Scientist: What surface does this nanobody cover on the flagellar protein FliL from Alteriqipengyuania halimionae?

Target: MAAYLMGGDHAGSDTDGEHGDTSGEGTDVALVAVEPLLVNLRTNDGQARFLKLRILLAAESPDDVETIETKLPLIIDRYQPFLRELRPEDLAGSAAVYRLKEELILRAADAVGKGVVADVLIQDLIQQ

Starting nanobody: QVQLVESGGGPVEAGGSLRLSCAASGRTDDLFGFAWFRQAPGKEREFLSVLLWGSGSSSIADSVKGRFTMSRDPAKITVYLQMNGLKPEDTAVYYCAALRDPKSTIYNLKSPDDDWGQGTQVTVSS

Predicted complex (target, then binder):
Amino acid sequence: MAAYLMGGDHAGSDTDGEHGDTSGEGTDVALVAVEPLLVNLRTNDGQARFLKLRILLAAESPDDVETIETKLPLIIDRYQPFLRELRPEDLAGSAAVYRLKEELILRAADAVGKGVVADVLIQDLIQQ
Amino acid sequence: QVQLVESGGGPVEAGGSLRLSCAASGRTDDLFGFAWFRQAPGKEREFLSVLLWGSGSSSIADSVKGRFTMSRDPAKITVYLQMNGLKPEDTAVYYCAALRDPKSTIYNLKSPDDDWGQGTQVTVSS
């Protein structure tokens, strides 16, 4: 009875039947959302002007997400000296997005080291 | 809820260029951004780039940085992938995805299945 069944009907003796990985498990970017920052812009005319800044931090790898989340307060603290000096004219034109992005990348690296935050993405850059 | 139509793929010689387009229609008032992916036969889907709609800020995967760039036309609700210096290993189906505003701190770009286009084939000959 059983001798015939001992054969190759379990041919996968190492159960590579662990085809459990899904095709959606590629190496995708993980983004860490930052709570919106409201920044007082530096003005020469005494008018109160504000910037609403929404950013996301792109992790270099999925393994870096926890580091970024855990150290997010430190990263934001490192942004403050730069953000405090922003003027409305610093935000004019499409080049402003690029310059702001570059500076925030450098300050994130200062906070958590190189190779952790791959990029900074700006969702909103709105003067109010 | 968002319909995405990719175009601009096709055959191209190695070293050539293509510009892919992804036009969005339907419920577009919630769009957070767009991403480009590709999938070669027998391989996992690979992230290429993301663009956030509010500012046009974009990020490009290291594997194609310097050759690929992402841009948008806000009036047409369309994003583009400019591909230069194409190589045979760039042969794949290229997919556009629409991104919804994240509800949590972590946003994994591969999650929403119903926000994908059907893809456009790029074939790079040597």
């Amino acid at each position: 009875m059983a001798a015939y069944l001992m054969g190759g009907d379990h041919a996968g003796s190492d159960t590579d039947g662990e085809h459990g990985d899904t095709s959606g498990e590629g190496t995708d970017v993980a983004l860490v959302a930052v709570e919106p920052l409201l920044v007082n812009l530096r003005t020469n005319d005494g008018q109160a002007r504000f910037l609403k800044l929404r950013i996301l931090l792109a992790a270099e790898s999925p393994d870096d997400v926890e580091t970024i989340e855990t150290k997010l307060p430190l990263i934001i603290d490192r942004y403050q000296p730069f953000l405090r000096e922003l003027r409305p004219e610093d935000l004019a034109g499409s080049a402003a997005v690029y310059r702001l992005k570059e500076e925030l990348i450098l300050r994130a690296a200062d906070a958590v080291g190189k190779g952790v935050v791959a990029d900074v993405l700006i969702q909103d850059l709105i003067q109010q | 809820q968002v319909q995405l139509v990719e175009s601009g793929g096709g055959p191209v010689e190695a070293g050539g260029s293509l510009r892919l387009s992804c036009a969005a229609s339907g419920r577009t008032d919630d769009l957070f951004g767009f991403a480009w992916f590709r999938q070669a036969p027998g391989k996992e889907r690979e992230f290429l780039s993301v663009l956030l709609w509010g500012s046009g800020s974009s990020s490009i995967a290291d594997s194609v940085k310097g050759r690929f760039t992402m841009s948008r036309d806000p009036a047409k609700i369309t994003v583009y992938l400019q591909m230069n210096g194409l190589k045979p290993e760039d042969t794949a189906v290229y997919y556009c995805a629409a991104l919804r505003d994240p509800k949590s701190t972590i946003y994994n770009l591969k999650s929403p299945d119903d926000d994908w286009g059907q893809g456009t084939q790029v074939t790079v000959s040597s």

Colleague: Mostly strands, including the target's Val29 to Ala33 and Asp119 to Gln123, with neighboring helices at the edges. Numbering is sequential along each chain, not an antibody scheme. Every structure and binding verdict here is a prediction from modeling, not a measurement.

Scientist: What does the binder replacement I106V do in CDR3?

Colleague: It is predicted to bind about as well as the start, which remains the parent. The shorter valine loses the target's Val32 but still rests against the helical Val65 and Glu69.

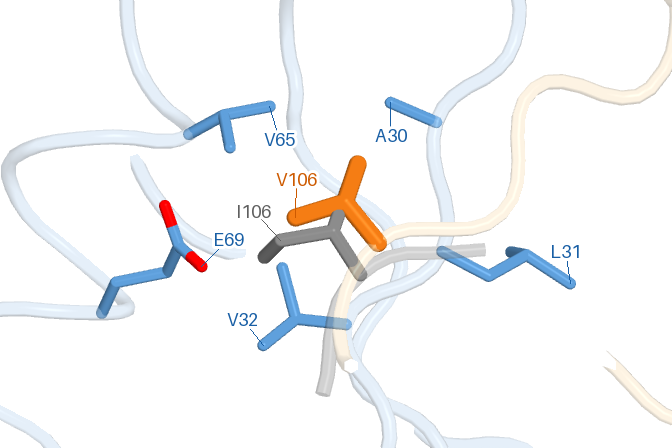
I106V near target Val32, Val65 and Glu69, with the old side chain gray, the new orange and target residues blue. Here and below, any dashes link polar atoms that lie close in one sampled model; the text counts only contacts that most of the models share.

Scientist: And G33L, in CDR1?

Colleague: That is expected to help, and it becomes the parent. Glycine had no stable contact, and leucine only grazes the target's Leu31. The binder shifts, however, bringing its Leu52 and Tyr107 against the target's Leu56 while its Asp101 loses a salt bridge to the target's Arg54. The benefit may come from that reseating.

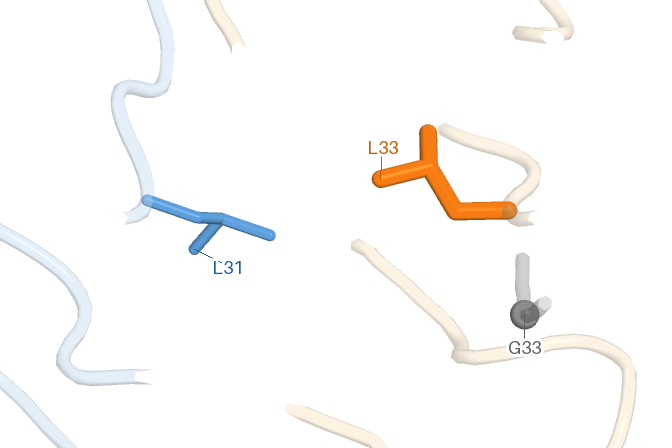
G33L beside target Leu31.

Scientist: What about I106V on this parent?

Colleague: The computed effect is neutral, so it is not kept. Valine holds the target's Val65 and lets go of Glu69, suggesting that isoleucine's extra carbon contributes little.

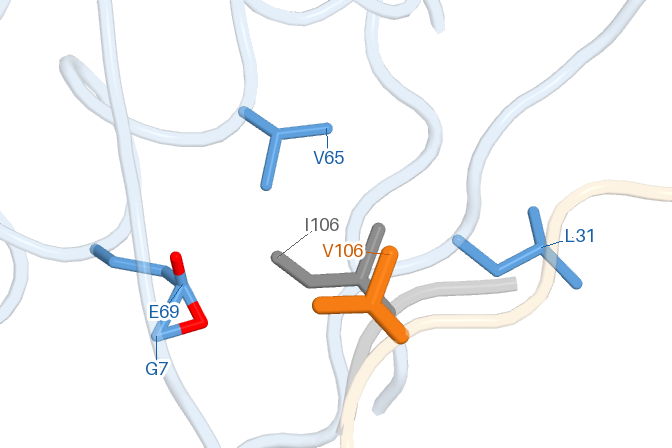
I106V with target Leu31, Val65 and Glu69.

Scientist: How does L52S/Y107I fare?

Colleague: This mutant is predicted to bind worse and is dropped. In CDR2, Leu52 lay against the target's Leu56, Leu121 and Gln123; serine gives up both leucines and hydrogen-bonds to Gln123 and the Ile122 backbone. The binder's Ile107 preserves tyrosine's contacts, including the backbone bond to the target's Leu31. Lost hydrophobic packing is the likelier cause, though neither replacement appears alone.

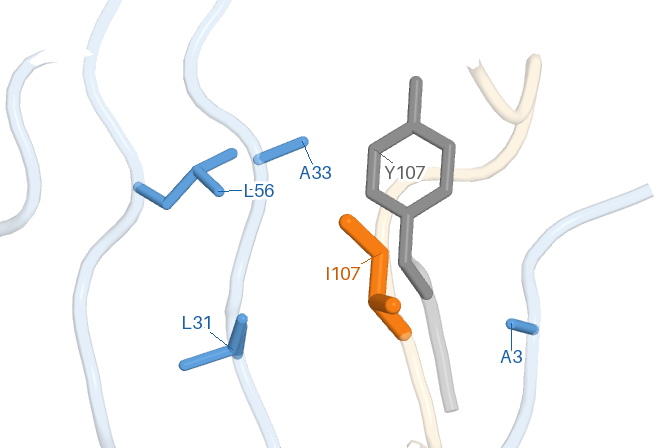
Y107I with target Leu31, Ala33 and Leu56.

Scientist: What about S59T/S111G?

Colleague: The pair is computed to be unfavorable, so the parent stands. Like serine, the binder's Thr59 hydrogen-bonds to the target's Asp119 and touches Leu121. Binder position 111 has no lasting contact either way. The pose moves, but the contacts don't explain the loss.

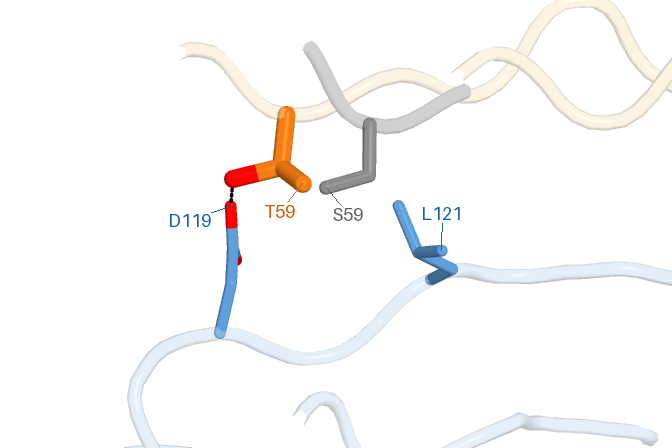
S59T beside target Asp119 and Leu121.

Scientist: And S57D/I106V?

Colleague: This is expected to enhance affinity, and both replacements carry forward. In CDR2, Asp57 retains serine's hydrogen bond to the target's Ile122 backbone and reaches Lys101, forming a salt bridge. The binder's Val106 again loses the target's Glu69. Since I106V alone was neutral on the same parent, the gain probably comes from position 57 engaging that lysine.

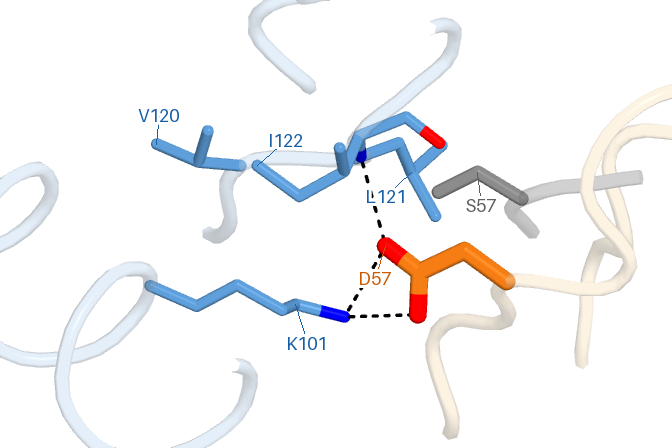
S57D with target Lys101, Leu121 and Ile122.

Scientist: What happens with L52M/S55G/S58K, all in CDR2?

Colleague: The mutant is far inferior by the score and is discarded. Methionine keeps leucine's partners, but Gly55 loses serine's hold on the target's Ile122 and Gln123. Lys58 loses a backbone hydrogen bond to the target's Lys101 and brings a like charge near it. A looser loop and repulsion could both contribute, but the blame cannot be divided.

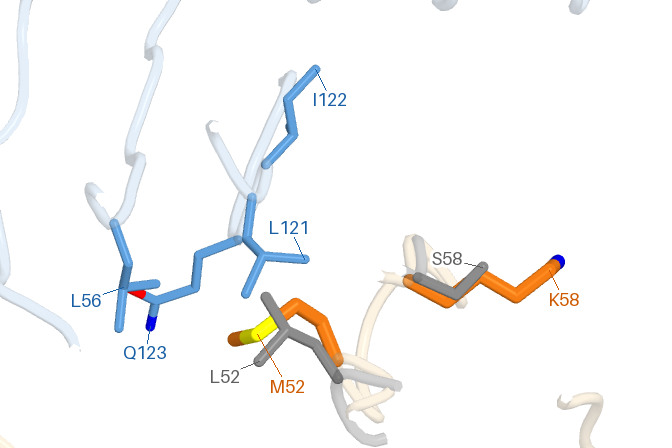
L52M and S58K with target Leu56, Leu121, Ile122 and Gln123.

Scientist: How about L52V/P102S/N108Y?

Colleague: It is predicted to bind better and becomes the parent. Val52 releases the target's Leu56 but stays on Leu121 and Gln123. In CDR3, position 102 has no stable contact before or after, while Tyr108 lies against the target's Gly8 and Ala30, where asparagine only brushed Val29. The binder's Leu33 also settles onto the target's Leu31 as its Tyr107 loses packing. No single replacement can take the credit.

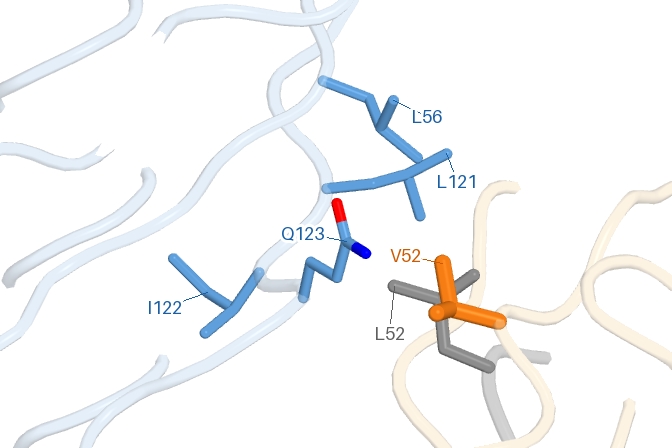
L52V with target Leu56, Leu121, Ile122 and Gln123.

Scientist: What does Y108N/D114P do?

Colleague: Little change in affinity is expected, and the parent stays. The restored asparagine only skims the target's Val29 and Ala30, and binder position 114 remains out of steady contact. Tyrosine's packing therefore seems dispensable.

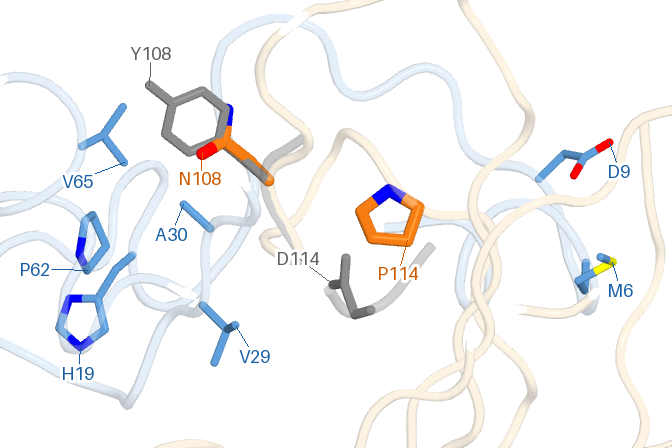
Y108N and D114P with target residues including Val29 and Ala30.

Scientist: And S58N/A98S/K110A?

Colleague: By the score it ties with the parent, which is retained. The binder's Asn58 keeps the backbone bond to the target's Lys101. In CDR3, Ser98 loses a faint touch on the target's Leu5, and Ala110 swaps one on Asp28 for one on Thr27. Such marginal contacts probably count for little.

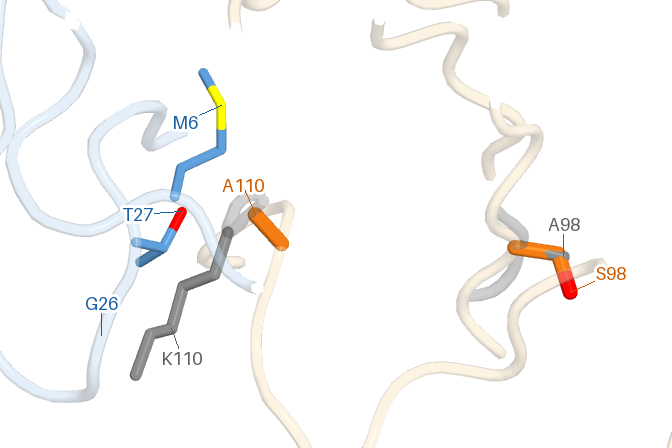
K110A and A98S near target Met6, Gly26 and Thr27, with the old binder laid onto the new pose.

Scientist: What about L33P/V52R/T105I?

Colleague: That is expected to hurt severely, and it is dropped. No reliable pose emerges, so new contacts are unknown. In the parent, Leu33 meets the target's Leu31, Val52 meets Leu121 and Gln123, and Thr105 pairs backbones with the target's Ala33. Proline might distort CDR1, or arginine might suit the largely nonpolar patch poorly, but both are conjecture.

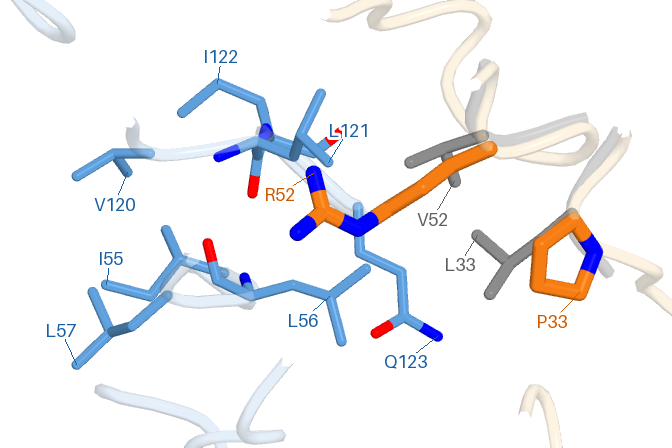
V52R and L33P laid onto the earlier design's pose, near target Leu56, Leu121 and Gln123.

Scientist: And S55Y alone?

Colleague: It is computed to be neutral and is not adopted. Serine's hydrogen bond to the target's Ile122 backbone disappears, while the ring spreads over Ile122, Gln123 and Leu125. Packing may compensate for the bond.

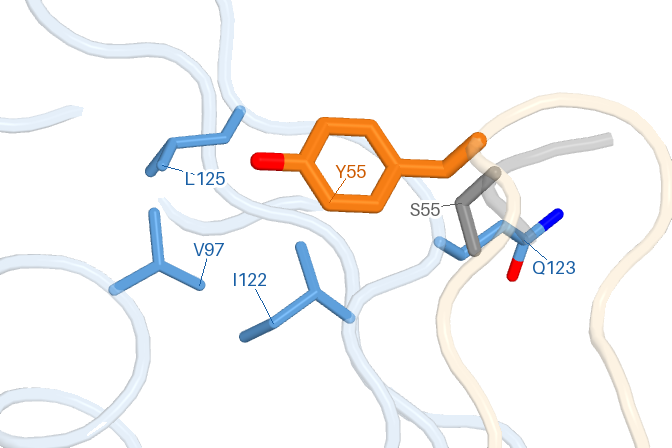
S55Y with target Ile122, Gln123 and Leu125.

Scientist: How does D57N/L99K compare?

Colleague: Predicted binding is about level, so the parent holds. Asn57 replaces the salt bridge to the target's Lys101 with a hydrogen bond and keeps the bond to Ile122. In CDR3, Lys99 loses leucine's contact with the target's Leu5 and Met6. A polar partner for Lys101 may suffice, even uncharged.

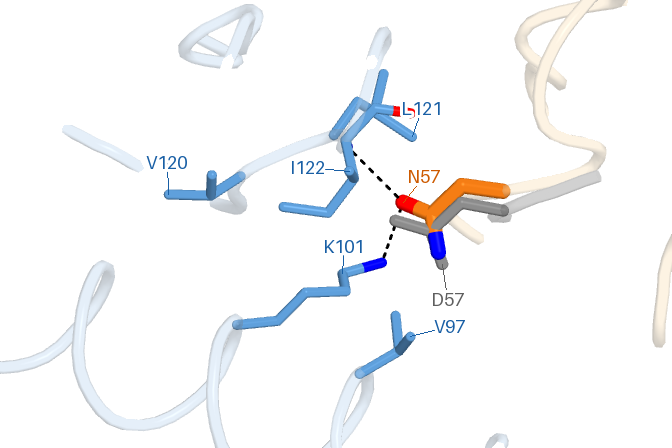
D57N with target Lys101, Leu121 and Ile122.

Scientist: What of F32Y/A98L/V106I?

Colleague: It is expected neither to help nor to hurt, and is set aside. The binder's Tyr32 gains a hydrogen bond to the target's Gln123 but loses phenylalanine's contact with Leu56, perhaps an even trade. Leu98 loses the light touch on the target's Leu5, and Ile106 meets Val65 and Glu69, as valine does in this parent.

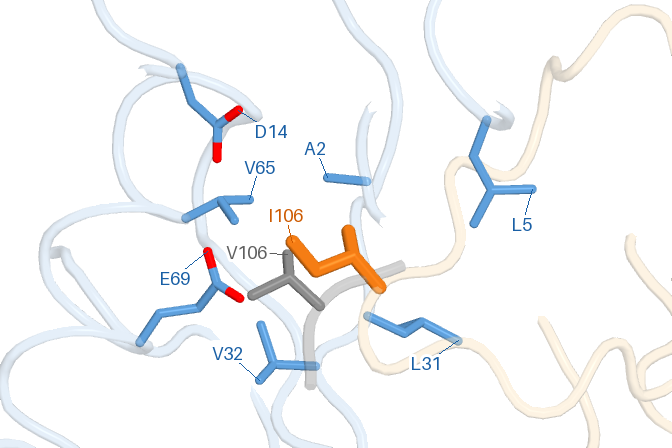
V106I with target Val32, Val65 and Glu69.

Scientist: And A98L/D113H?

Colleague: The score is essentially unchanged, as is the parent. Neither new residue holds a steady contact. The binder's Lys110 gains a backbone hydrogen bond to the target's Asp28, without evident benefit.

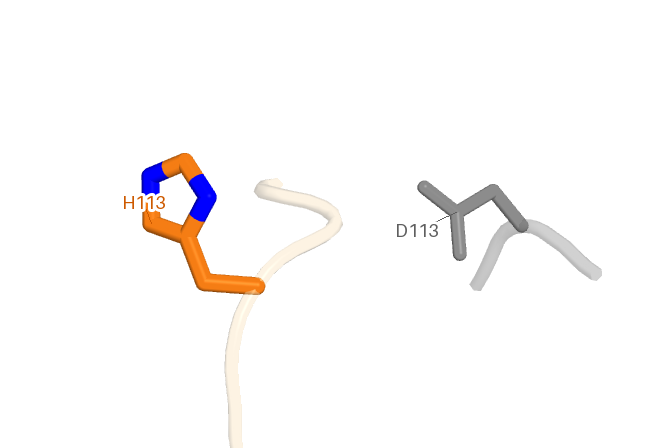
D113H, with the old binder laid onto the new pose and no target residue close enough to draw.

Scientist: What does Y108E do?

Colleague: It is predicted to bind comparably and is not kept. Glutamate loses the target's Gly8 but stays against Ala30, again suggesting that an aromatic ring is optional here.

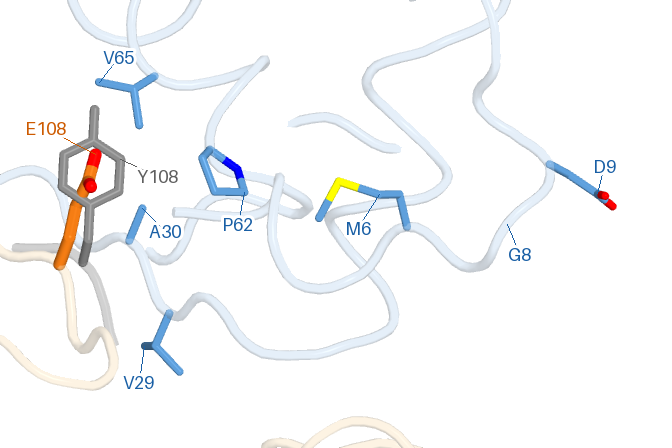
Y108E with target Gly8, Val29 and Ala30.

Scientist: And S111H?

Colleague: No real change is computed, so the parent remains. Serine had no stable partner, and histidine merely brushes the target's Asp28, probably too lightly to matter.

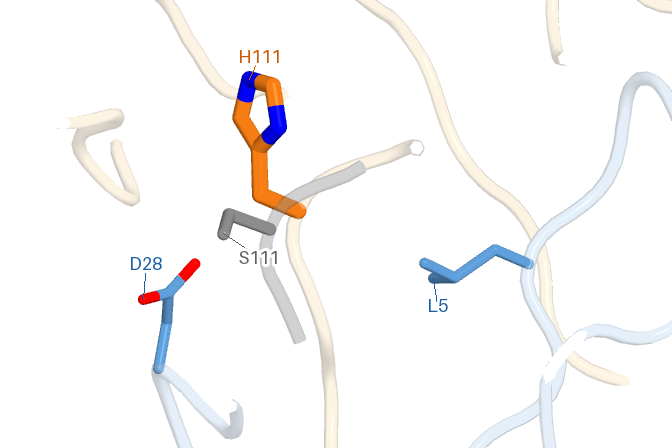
S111H near target Leu5 and Asp28, with the old binder laid onto the new pose.

Scientist: Which design is best overall?

Colleague: The one carrying G33L/L52V/S57D/P102S/I106V/N108Y. It is predicted to bind far better than the start, with a confidently modeled interface.

Final nanobody: QVQLVESGGGPVEAGGSLRLSCAASGRTDDLFLFAWFRQAPGKEREFLSVLVWGSGDSSIADSVKGRFTMSRDPAKITVYLQMNGLKPEDTAVYYCAALRDSKSTVYYLKSPDDDWGQGTQVTVSS

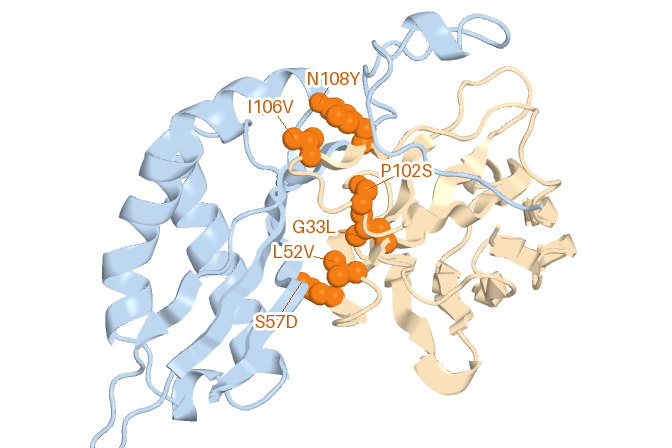
The final complex, with the target pale blue, the binder pale orange and side chains that differ from the start as orange spheres.

Scientist: So what does this target want from a binder?

Colleague: The predictions favor two main grips on its strands. In one, CDR2 places a modest hydrophobic side chain at 52 against the target's Leu121 and Gln123, aspartate or asparagine at 57 toward Lys101 and the Ile122 backbone, and serine at 59 toward Asp119. Binder position 55 accepts serine or tyrosine, and 58 serine or asparagine.

In the other, the backbones of binder residues 105, 107 and 109 pair with the target's Ala33, Leu31 and Val29, with valine or isoleucine at 106 against the helix. CDR1 supports this with leucine rather than glycine at 33, while binder positions 108, 110 and 111 appear tolerant.

The predictions disfavor mutants combining serine or arginine at 52, glycine at 55, lysine at 58 or proline at 33 with other replacements, and even the mild S59T/S111G pair. All of these come in groups, so each residue is a caution rather than an established cause.